Mutating an antibody Fv against a PARP-type domain-containing protein

Target sequence, from unclassified Candidatus Rokubacteria: MDLQALLLLIRDKLQDGRLPYESIARVWSSPSDGETCDACETRIAKDQSVTEVTLAGDSRGGAAIPFHVVCFQLWDAERRAV

Starting Fv: VH: EVQLQESGPSLVKPSQTLSLTCSVTGDSITGDHWSWIRKFPGNKLEYMGYIKDTGTAHYHPSLKSRISITRDTSKNQHYLQLSSVTTEDTATYYCANKDLEYWGEGTLVTVSA VL: DIVLTQSPATLSVTPGDSVSLSCRASQSVLFVLHWYQQKSHESPRLLIKYAKDLESGIPSRFSGSGSGTDFTLSINSVETEDFGMYFCQQSNNWPQTFGGGTKLEIK

In silico complex, binder last:
């Protein structure tokens, strides 16, 4: 998926609530265990890093939200622009 | 209140395996990740690795060939094993939670012939 | 690995002085930078998380600022209990890394 298509997907998911606007409580990066990225909806390969985010609110019940590194950066930037 | 306490031998010979236990008391061990950190003489801190609630562990790349972090959830304990130690592994070893909010008291391990 | 460079290595002050401690990252860590205090014979204590968020129970004379590669821990009117080591730590990139520390000591 090219960068422009990814950005549009993230914007759509923010608008319809599939991605959160809430403040971040925690950020943690680690080697991937094969998580699925919440932004692009594709698996994070085990030779890549995952960035996991926990929200300050409880809309996700405190569950970690996994992202590709690039997807996290785009999501963080787009949610702040609102 | 969460409390962590390291235990294990304070003296280990070169080429042996360093083995430490972290005992966690208080509210909860579940839903968190548990870390090992060490502080060398000279105040250098190194994040050694952690074990997830799922039992999966991730290690600092420089230690990957000789480190193991495991747990026993029924005892509320997690463990560090570091094989083939040298004098350069002399350090104070700490256990902590994922966000490094709660630290154990630390235990000095000296590697000496 | 991300290298965190703290300066100065040692800072000698009189109680009541205000001080700033620097942490510079070898590449951007966004806002994911934390500050710890460690006094002699004690474990590290979290002071500031995510560059600027004061941890519960930490006195308001402590504050943090910065983003990207340049971060500052400020102590307004140092008290005798504040002397010790201060470390920055990043968790934006694996592996997490610590700075080399700044020793805050009495003049």
């Amino acid at each position: 998926m090219d960068l422009q298509a990814l950005l549009l997907l993230i914007r759509d998911k923010l608008q319809d609530g599939r991605l959160p606007y809430e403040s971040i409580a925690r950020v943690w990066s680690s080697p991937s265990d094969g998580e699925t990225c919440d932004a692009c909806e594709t698996r994070i390969a085990k030779d890549q890093s995952v960035t996991e985010v926990t929200l300050a609110g409880d809309s996700r019940g405190g569950a970690a939200i996994p992202f590709h590194v690039v997807c996290f950066q785009l999501w963080d930037a787009e949610r702040r622009a609102v | 209140e969460v409390q962590l306490q390291e235990s294990g031998p304070s003296l280990v010979k070169p080429s042996q395996t360093l083995s430490l236990t972290c005992s966690v008391t208080g509210d909860s061990i579940t839903g968190d990740h548990w870390s090992w950190i060490r502080k060398f003489p000279g105040n250098k801190l190194e994040y050694m690795g952690y074990i997830k609630d799922t039992g999966t562990a991730h290690y600092h790349p420089s230690l990957k060939s000789r480190i193991s972090i495991t747990r026993d959830t029924s005892k509320n304990q997690h463990y560090l094993q570091l094989s083939s130690v040298t004098t350069e592994d002399t350090a104070t070893y700490y256990c902590a939670n994922k966000d490094l909010e709660y630290w154990g008291e630390g235990t000095l391990v000296t590697v000496s012939a | 690995d991300i290298v965190l460079t703290q300066s100065p290595a040692t800072l000698s002050v009189t109680p009541g002085d205000s001080v700033s401690l620097s942490c510079r990252a070898s590449q951007s860590v966004l806002f994911v930078l934390h500050w710890y205090q460690q006094k002699s014979h004690e474990s590290p204590r979290l002071l500031i998380k995510y560059a600027k968020d004061l941890e519960s129970g930490i006195p308001s004379r402590f504050s943090g600022s910065g983003s990207g590669t340049d971060f500052t821990l400020s102590i307004n009117s140092v008290e005798t209990e504040d002397f010790g080591m201060y470390f920055c730590q990043q968790s934006n990139n694996w592996p997490q890394t610590f700075g080399g520390g700044t020793k805050l000591e009495i003049k």

Heavy and light chain residues carry the prefixes H: and L: and are numbered sequentially along each chain, not by an antibody scheme. Residues without a prefix belong to the target. All structures and binding changes were computed, and none was measured in the lab.

The site centred on a target strand running from A25 to P31, near a second strand bearing T51 and a helix bearing F72. In the starting model, R26 formed salt bridges with H:D99 and H:E101, V27 lay against CDR-L1, and W28 sat between the two chains. Each trial was made on the best design so far, the working design, and compared with it.

The first trial changed Y to W at position L:50, in CDR-L2. This variant's predicted binding was weaker than that of the starting design. The tyrosine had rested against R26 and hydrogen bonded to the backbone of V27. Tryptophan kept the R26 contact and reached A25, but lost the hydrogen bond, suggesting that a well-placed hydroxyl was worth more here than a larger ring. The tyrosine stayed.

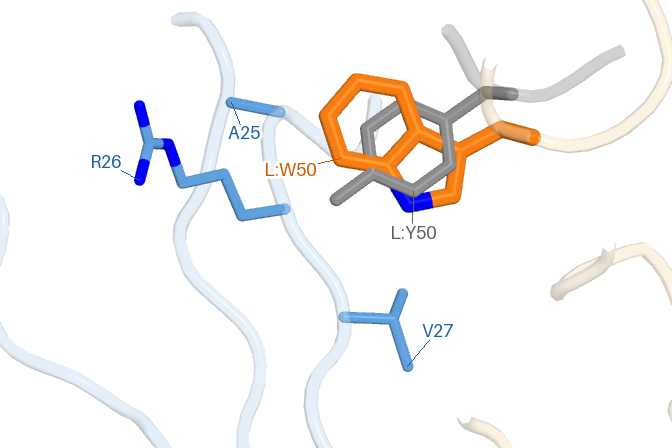
Y to W at L:50 beside A25, R26 and V27, with the old side chain gray, the new one orange and target residues blue. Dashes in these pictures mark polar contacts in a single prediction; only those that persist from model to model count as bonds in the text.

The second trial combined H to V at position H:58, F to G at position L:31 and Q to Y at position L:96. Relative to the working design, these made the predicted interaction far weaker. H:H58 had touched P31 and hydrogen bonded to D33, L:F31 had covered V27, and L:Q96 had lain against W28. The variant could not be placed reliably on the target, so its contacts could not be read and no single mutation could be blamed. All three were dropped.

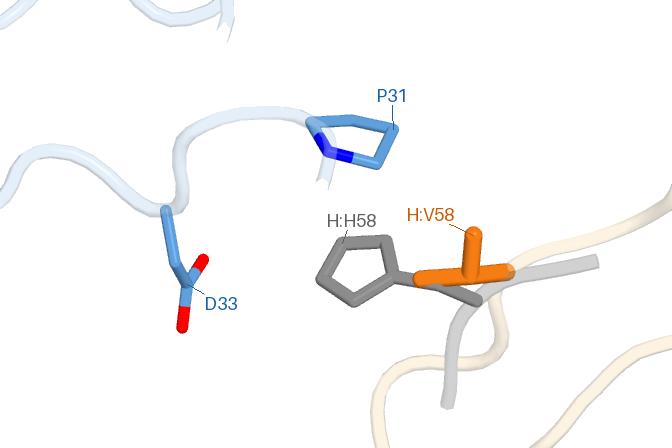
H to V at H:58, with P31 and D33.

In the third trial, V to L at position L:32 seemed to leave predicted affinity intact. Both aliphatic side chains in this CDR-L1 position met V27. Elsewhere, gains such as a hydrogen bond from H:K98 to S30 came with losses, including the contacts of H:Y50 with W28 and S30. The extra carbon apparently offered no net benefit, and valine was retained.

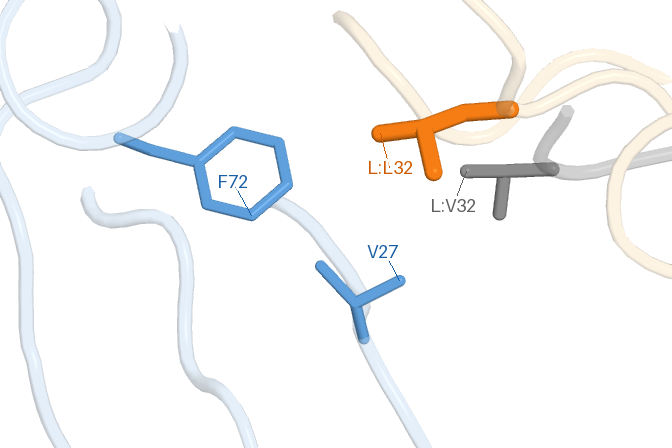
V to L at L:32, with V27 and F72.

The fourth trial changed D to F at position H:99, in CDR-H3, and modelled binding was stronger than that of the working design. Phenylalanine gave up the aspartate's salt bridge to R26 but lay against both R26 and W28. An aromatic ring can pair with an arginine's flat, charged end as well as with an indole, which may have outweighed the lost bridge. H:K98 also gained a salt bridge to E52, and L:S91 met W28 while H:Y50 drew away from it. This became the working design.

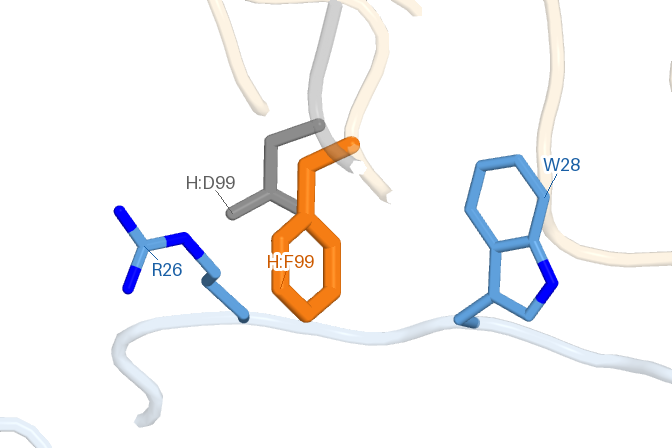
D to F at H:99, with R26 and W28.

In the fifth trial, Q to I at position L:96, in CDR-L3, made the predicted interaction weaker. In the working design, the glutamine both touched W28 and hydrogen bonded to the backbone of S29. Isoleucine could supply only the W28 contact. The position probably needed a polar partner for the strand, despite its aromatic neighbour, so glutamine was kept.

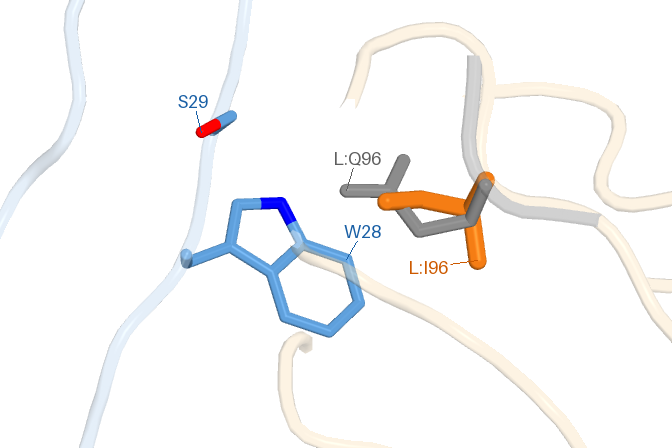
Q to I at L:96, with W28 and S29.

The sixth trial, W to F at position L:94, appeared to leave computed affinity about the same. Phenylalanine covered S30 and P31 as tryptophan had. Proline rings sit well against aromatic faces, and the smaller ring evidently sufficed. With nothing gained, tryptophan remained in this CDR-L3 position.

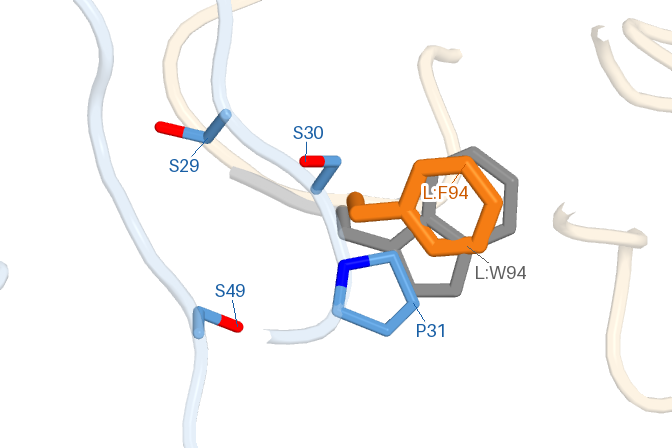
W to F at L:94, with S29, S30, P31 and S49.

The seventh trial combined K to Q at position H:98, N to L at position L:92 and Q to E at position L:96. Predicted binding was stronger than that of the working design. At L:92, the backbone hydrogen bond moved from S29 to T51, and the leucine settled against T51, V69 and F72, a largely nonpolar patch. L:E96 gave up the W28 contact but hydrogen bonded to both the backbone and side chain of S29, which also gained bonds to the backbones of L:S91 and L:W94.

H:Q98, meanwhile, only grazed W28 and lost the lysine's salt bridge to E52, and H:K52 lost its bridge to D33. New nonpolar contact and a fuller network around S29 plausibly outweighed these losses, though no mutation could be credited alone. All three were carried forward.

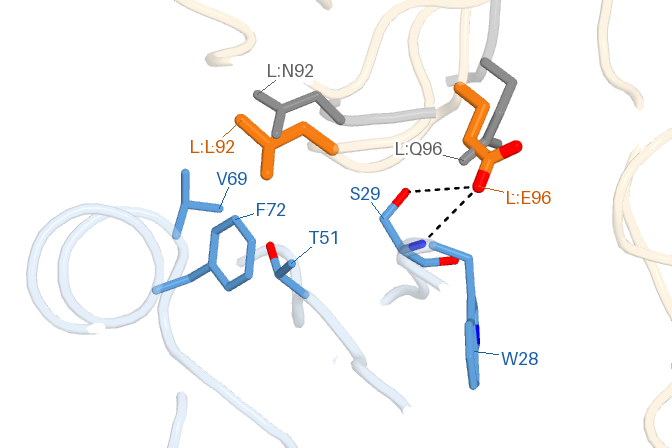
N to L at L:92 and Q to E at L:96, with W28, S29, T51, V69 and F72.

In the eighth trial, E to D at position H:101, F to N at position L:31 and L to M at position L:92 together made the modelled interaction far weaker. The shorter acid at H:101 no longer formed a salt bridge with R26. L:N31 gave up the phenylalanine's contacts with V27 and F72 and merely brushed R80. L:M92 kept F72 but lost T51 and V69, and L:E96 lost its bond to the S29 backbone. With several anchors loosened at once, the cost could not be apportioned. The set was discarded.

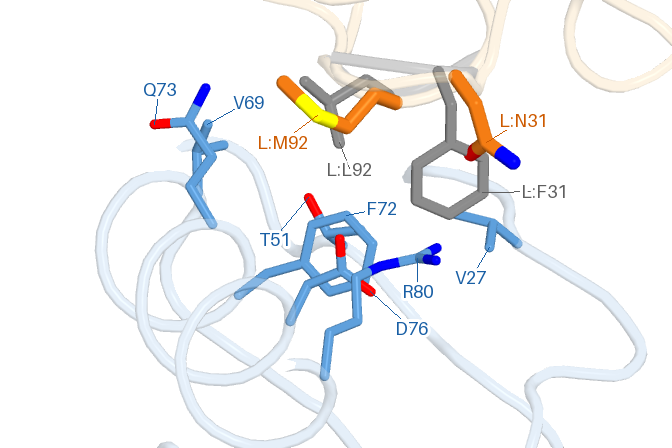
L to M at L:92 and F to N at L:31, with V27, T51, V69, F72 and R80.

The ninth trial joined Y to S at position H:50, F to R at position L:31 and L to T at position L:92, and seemed to diminish predicted affinity greatly. H:Y50 had touched the target only lightly, and serine made no lasting contact. L:R31 left V27 and F72 and brought a positive charge close to R80. L:T92 kept the backbone bond to T51 but none of the leucine's nonpolar contacts. Repulsion and an uncovered hydrophobic patch were likely causes, and gains such as the restored bridge from H:K52 to D33 did not compensate. None of the three was kept.

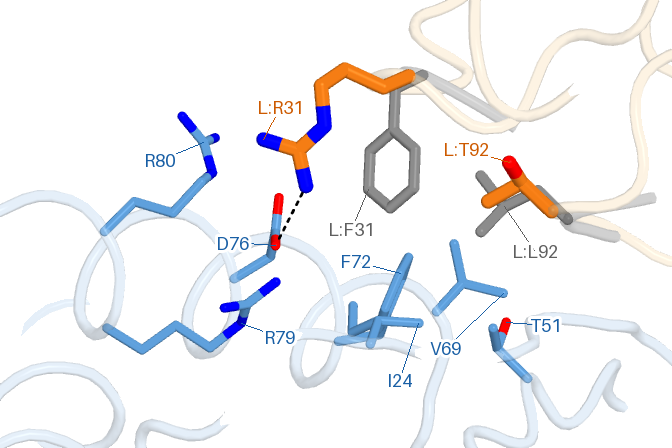
L to T at L:92 and F to R at L:31, with T51, V69, F72 and R80.

The tenth trial changed L to G at position L:30, in CDR-L1. Computed binding was stronger than that of the working design. The leucine had leaned on F72 and Q73, whereas glycine scarcely reached Q73. However, L:S28 now hydrogen bonded to Q73, L:F31 extended to I24, and H:Y50 bonded to the backbone of S29. Less bulk or more backbone freedom may have let the loop fit the target better. The glycine joined the working design.

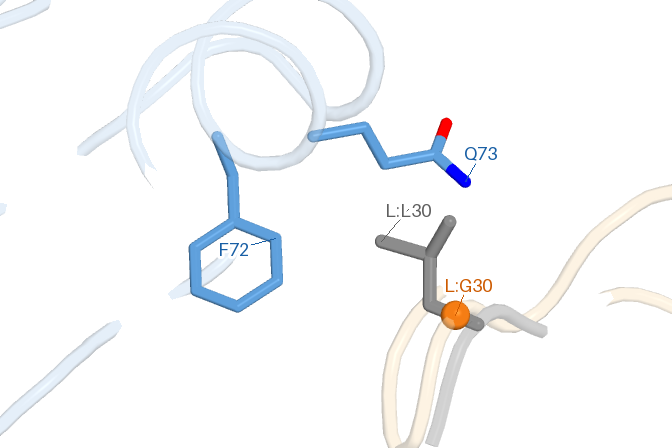
L to G at L:30, with F72 and Q73.

In the eleventh trial, H to W at position H:33, in CDR-H1, made the predicted interaction neither stronger nor weaker. Tryptophan turned a glancing contact with W28 into a full one, but L:S91 lost its hydrogen bond to the V27 backbone. The two effects may have cancelled, and histidine stayed.

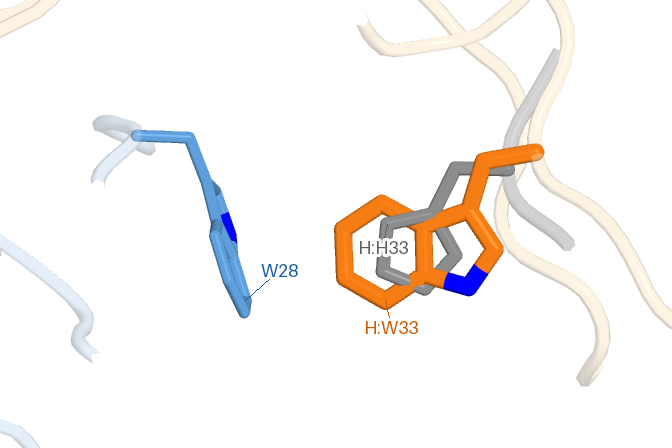
H to W at H:33, with W28.

The twelfth trial combined F to Y at position H:99, E to P at position H:101 and W to M at position L:94, and appeared to lower modelled affinity sharply. H:Y99 held R26 but not W28, and proline removed the salt bridge from H:101 to R26. L:M94 still lay along S29 to P31 and touched S49, but lacked the backbone hydrogen bonds to S29 and S49. L:S91 also lost bonds to the strand. New contacts from CDR-H2 to P31 and D33 did not make up the difference. The individual costs were unresolved, and the set was dropped.

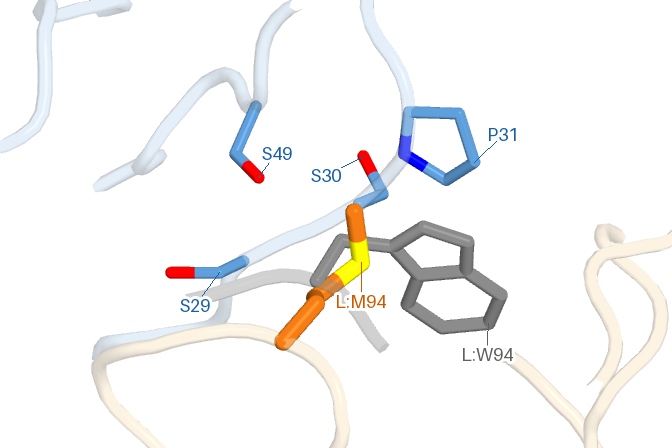
W to M at L:94, with S29, S30, P31 and S49.

The thirteenth trial changed W to H at position L:94 alone, and predicted binding was far weaker than that of the working design. The position's own contacts did not explain this, since histidine kept them all. Elsewhere, L:N93 gained a bond to S49, but H:Y50, L:S91 and L:E96 lost hydrogen bonds to the backbone of V27 or S29. Because phenylalanine had been tolerated in an earlier design, a smaller and more polar ring may have supported that arrangement poorly. Tryptophan was retained.

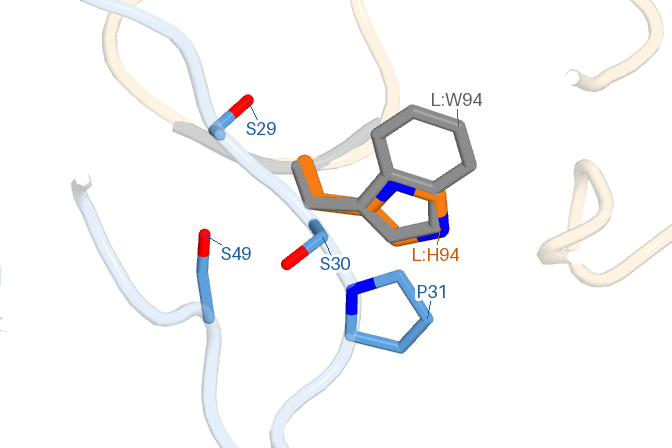
W to H at L:94, with S29, S30, P31 and S49.

In the fourteenth trial, W to N at position L:94 made the computed interaction far weaker. Asparagine hydrogen bonded to S49 and the S30 backbone, but lost P31 and the bonds made by this position's own backbone. H:Y50 and L:S91 again lost bonds to the strand, and L:N93 left V69. New polar contacts were apparently no substitute for a broad hydrophobic ring, and the mutation was set aside.

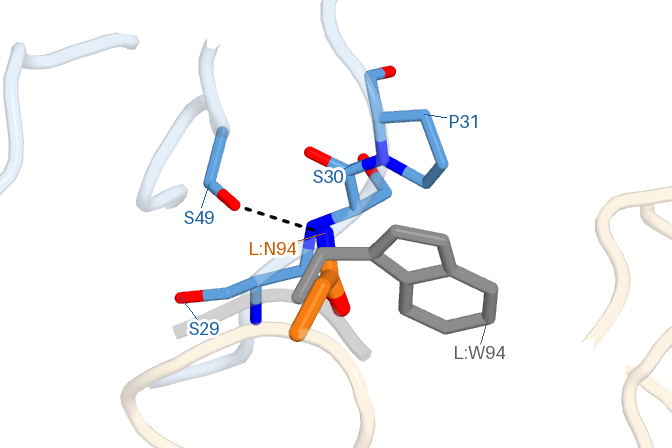
W to N at L:94, with S29, S30, P31 and S49.

The fifteenth trial, S to H at position L:91, seemed to leave predicted affinity unchanged. Histidine in this CDR-L3 position kept the backbone pairing with S29 and added contact with W28 and S29, but gave up the serine's bond to V27. H:H58 gained a bond to D33, while H:Y50 lost its bond to S29 and L:V32 left F72. This looked like an even trade, and serine stayed.

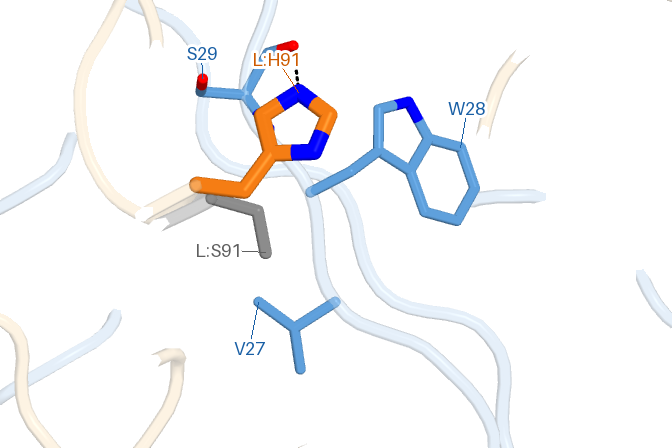
S to H at L:91, with V27, W28 and S29.

The sixteenth trial changed H to Y at position H:58, in CDR-H2. Modelled binding was on par with that of the working design. Tyrosine kept the P31 contact, reached S30 and hydrogen bonded to D33. L:S91 lost its bond to V27, perhaps offsetting those gains, and histidine was kept.

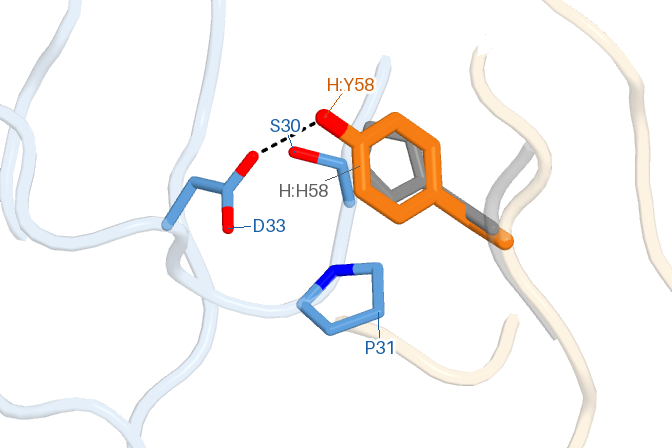
H to Y at H:58, with S30, P31 and D33.

The best design overall was the one from the tenth trial. It carried K to Q at H:98, D to F at H:99, L to G at L:30, N to L at L:92 and Q to E at L:96. Its interface was modelled confidently, and its predicted binding was far stronger than that of the start.

Final Fv: VH: EVQLQESGPSLVKPSQTLSLTCSVTGDSITGDHWSWIRKFPGNKLEYMGYIKDTGTAHYHPSLKSRISITRDTSKNQHYLQLSSVTTEDTATYYCANQFLEYWGEGTLVTVSA VL: DIVLTQSPATLSVTPGDSVSLSCRASQSVGFVLHWYQQKSHESPRLLIKYAKDLESGIPSRFSGSGSGTDFTLSINSVETEDFGMYFCQQSLNWPETFGGGTKLEIK

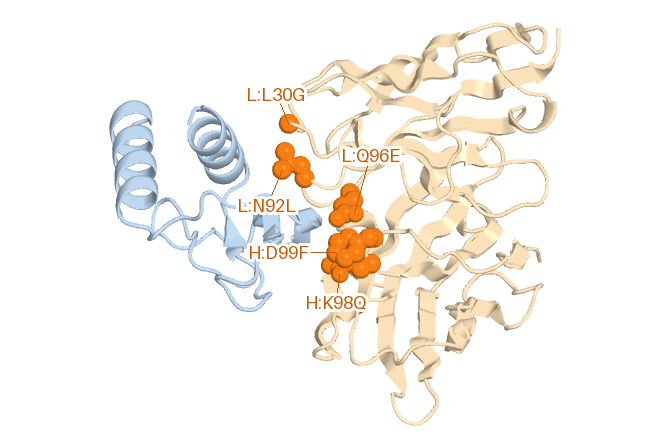
The final complex, with the target pale blue, the binder pale orange and side chains that differ from the start as orange spheres.

Overall, the predictions favored a binder that hydrogen bonded along the target's central strand and covered the nonpolar surfaces around it. The strand was served by tyrosine at L:50 for V27, a polar side chain at L:96 for S29, and L:S91 and H:Y50 alongside. Phenylalanine at H:99 suited R26 and W28 better than aspartate, with H:E101 supplying the salt bridge. L:94 called for a large hydrophobic ring over S30 and P31, and glycine was preferred to leucine at L:30. L:F31 and L:L92 covered the patch around F72, though evidence for them, as for H:E101, came only from combined mutations.

The predictions disfavored tryptophan at L:50, isoleucine at L:96, and histidine or asparagine at L:94. They also went against sets that removed the ring at L:31, put a positive charge near R80 or broke the bridge from H:101 to R26. Larger side chains at L:32, L:91, H:33 and H:58 brought no predicted benefit, as added contacts tended to come with losses elsewhere.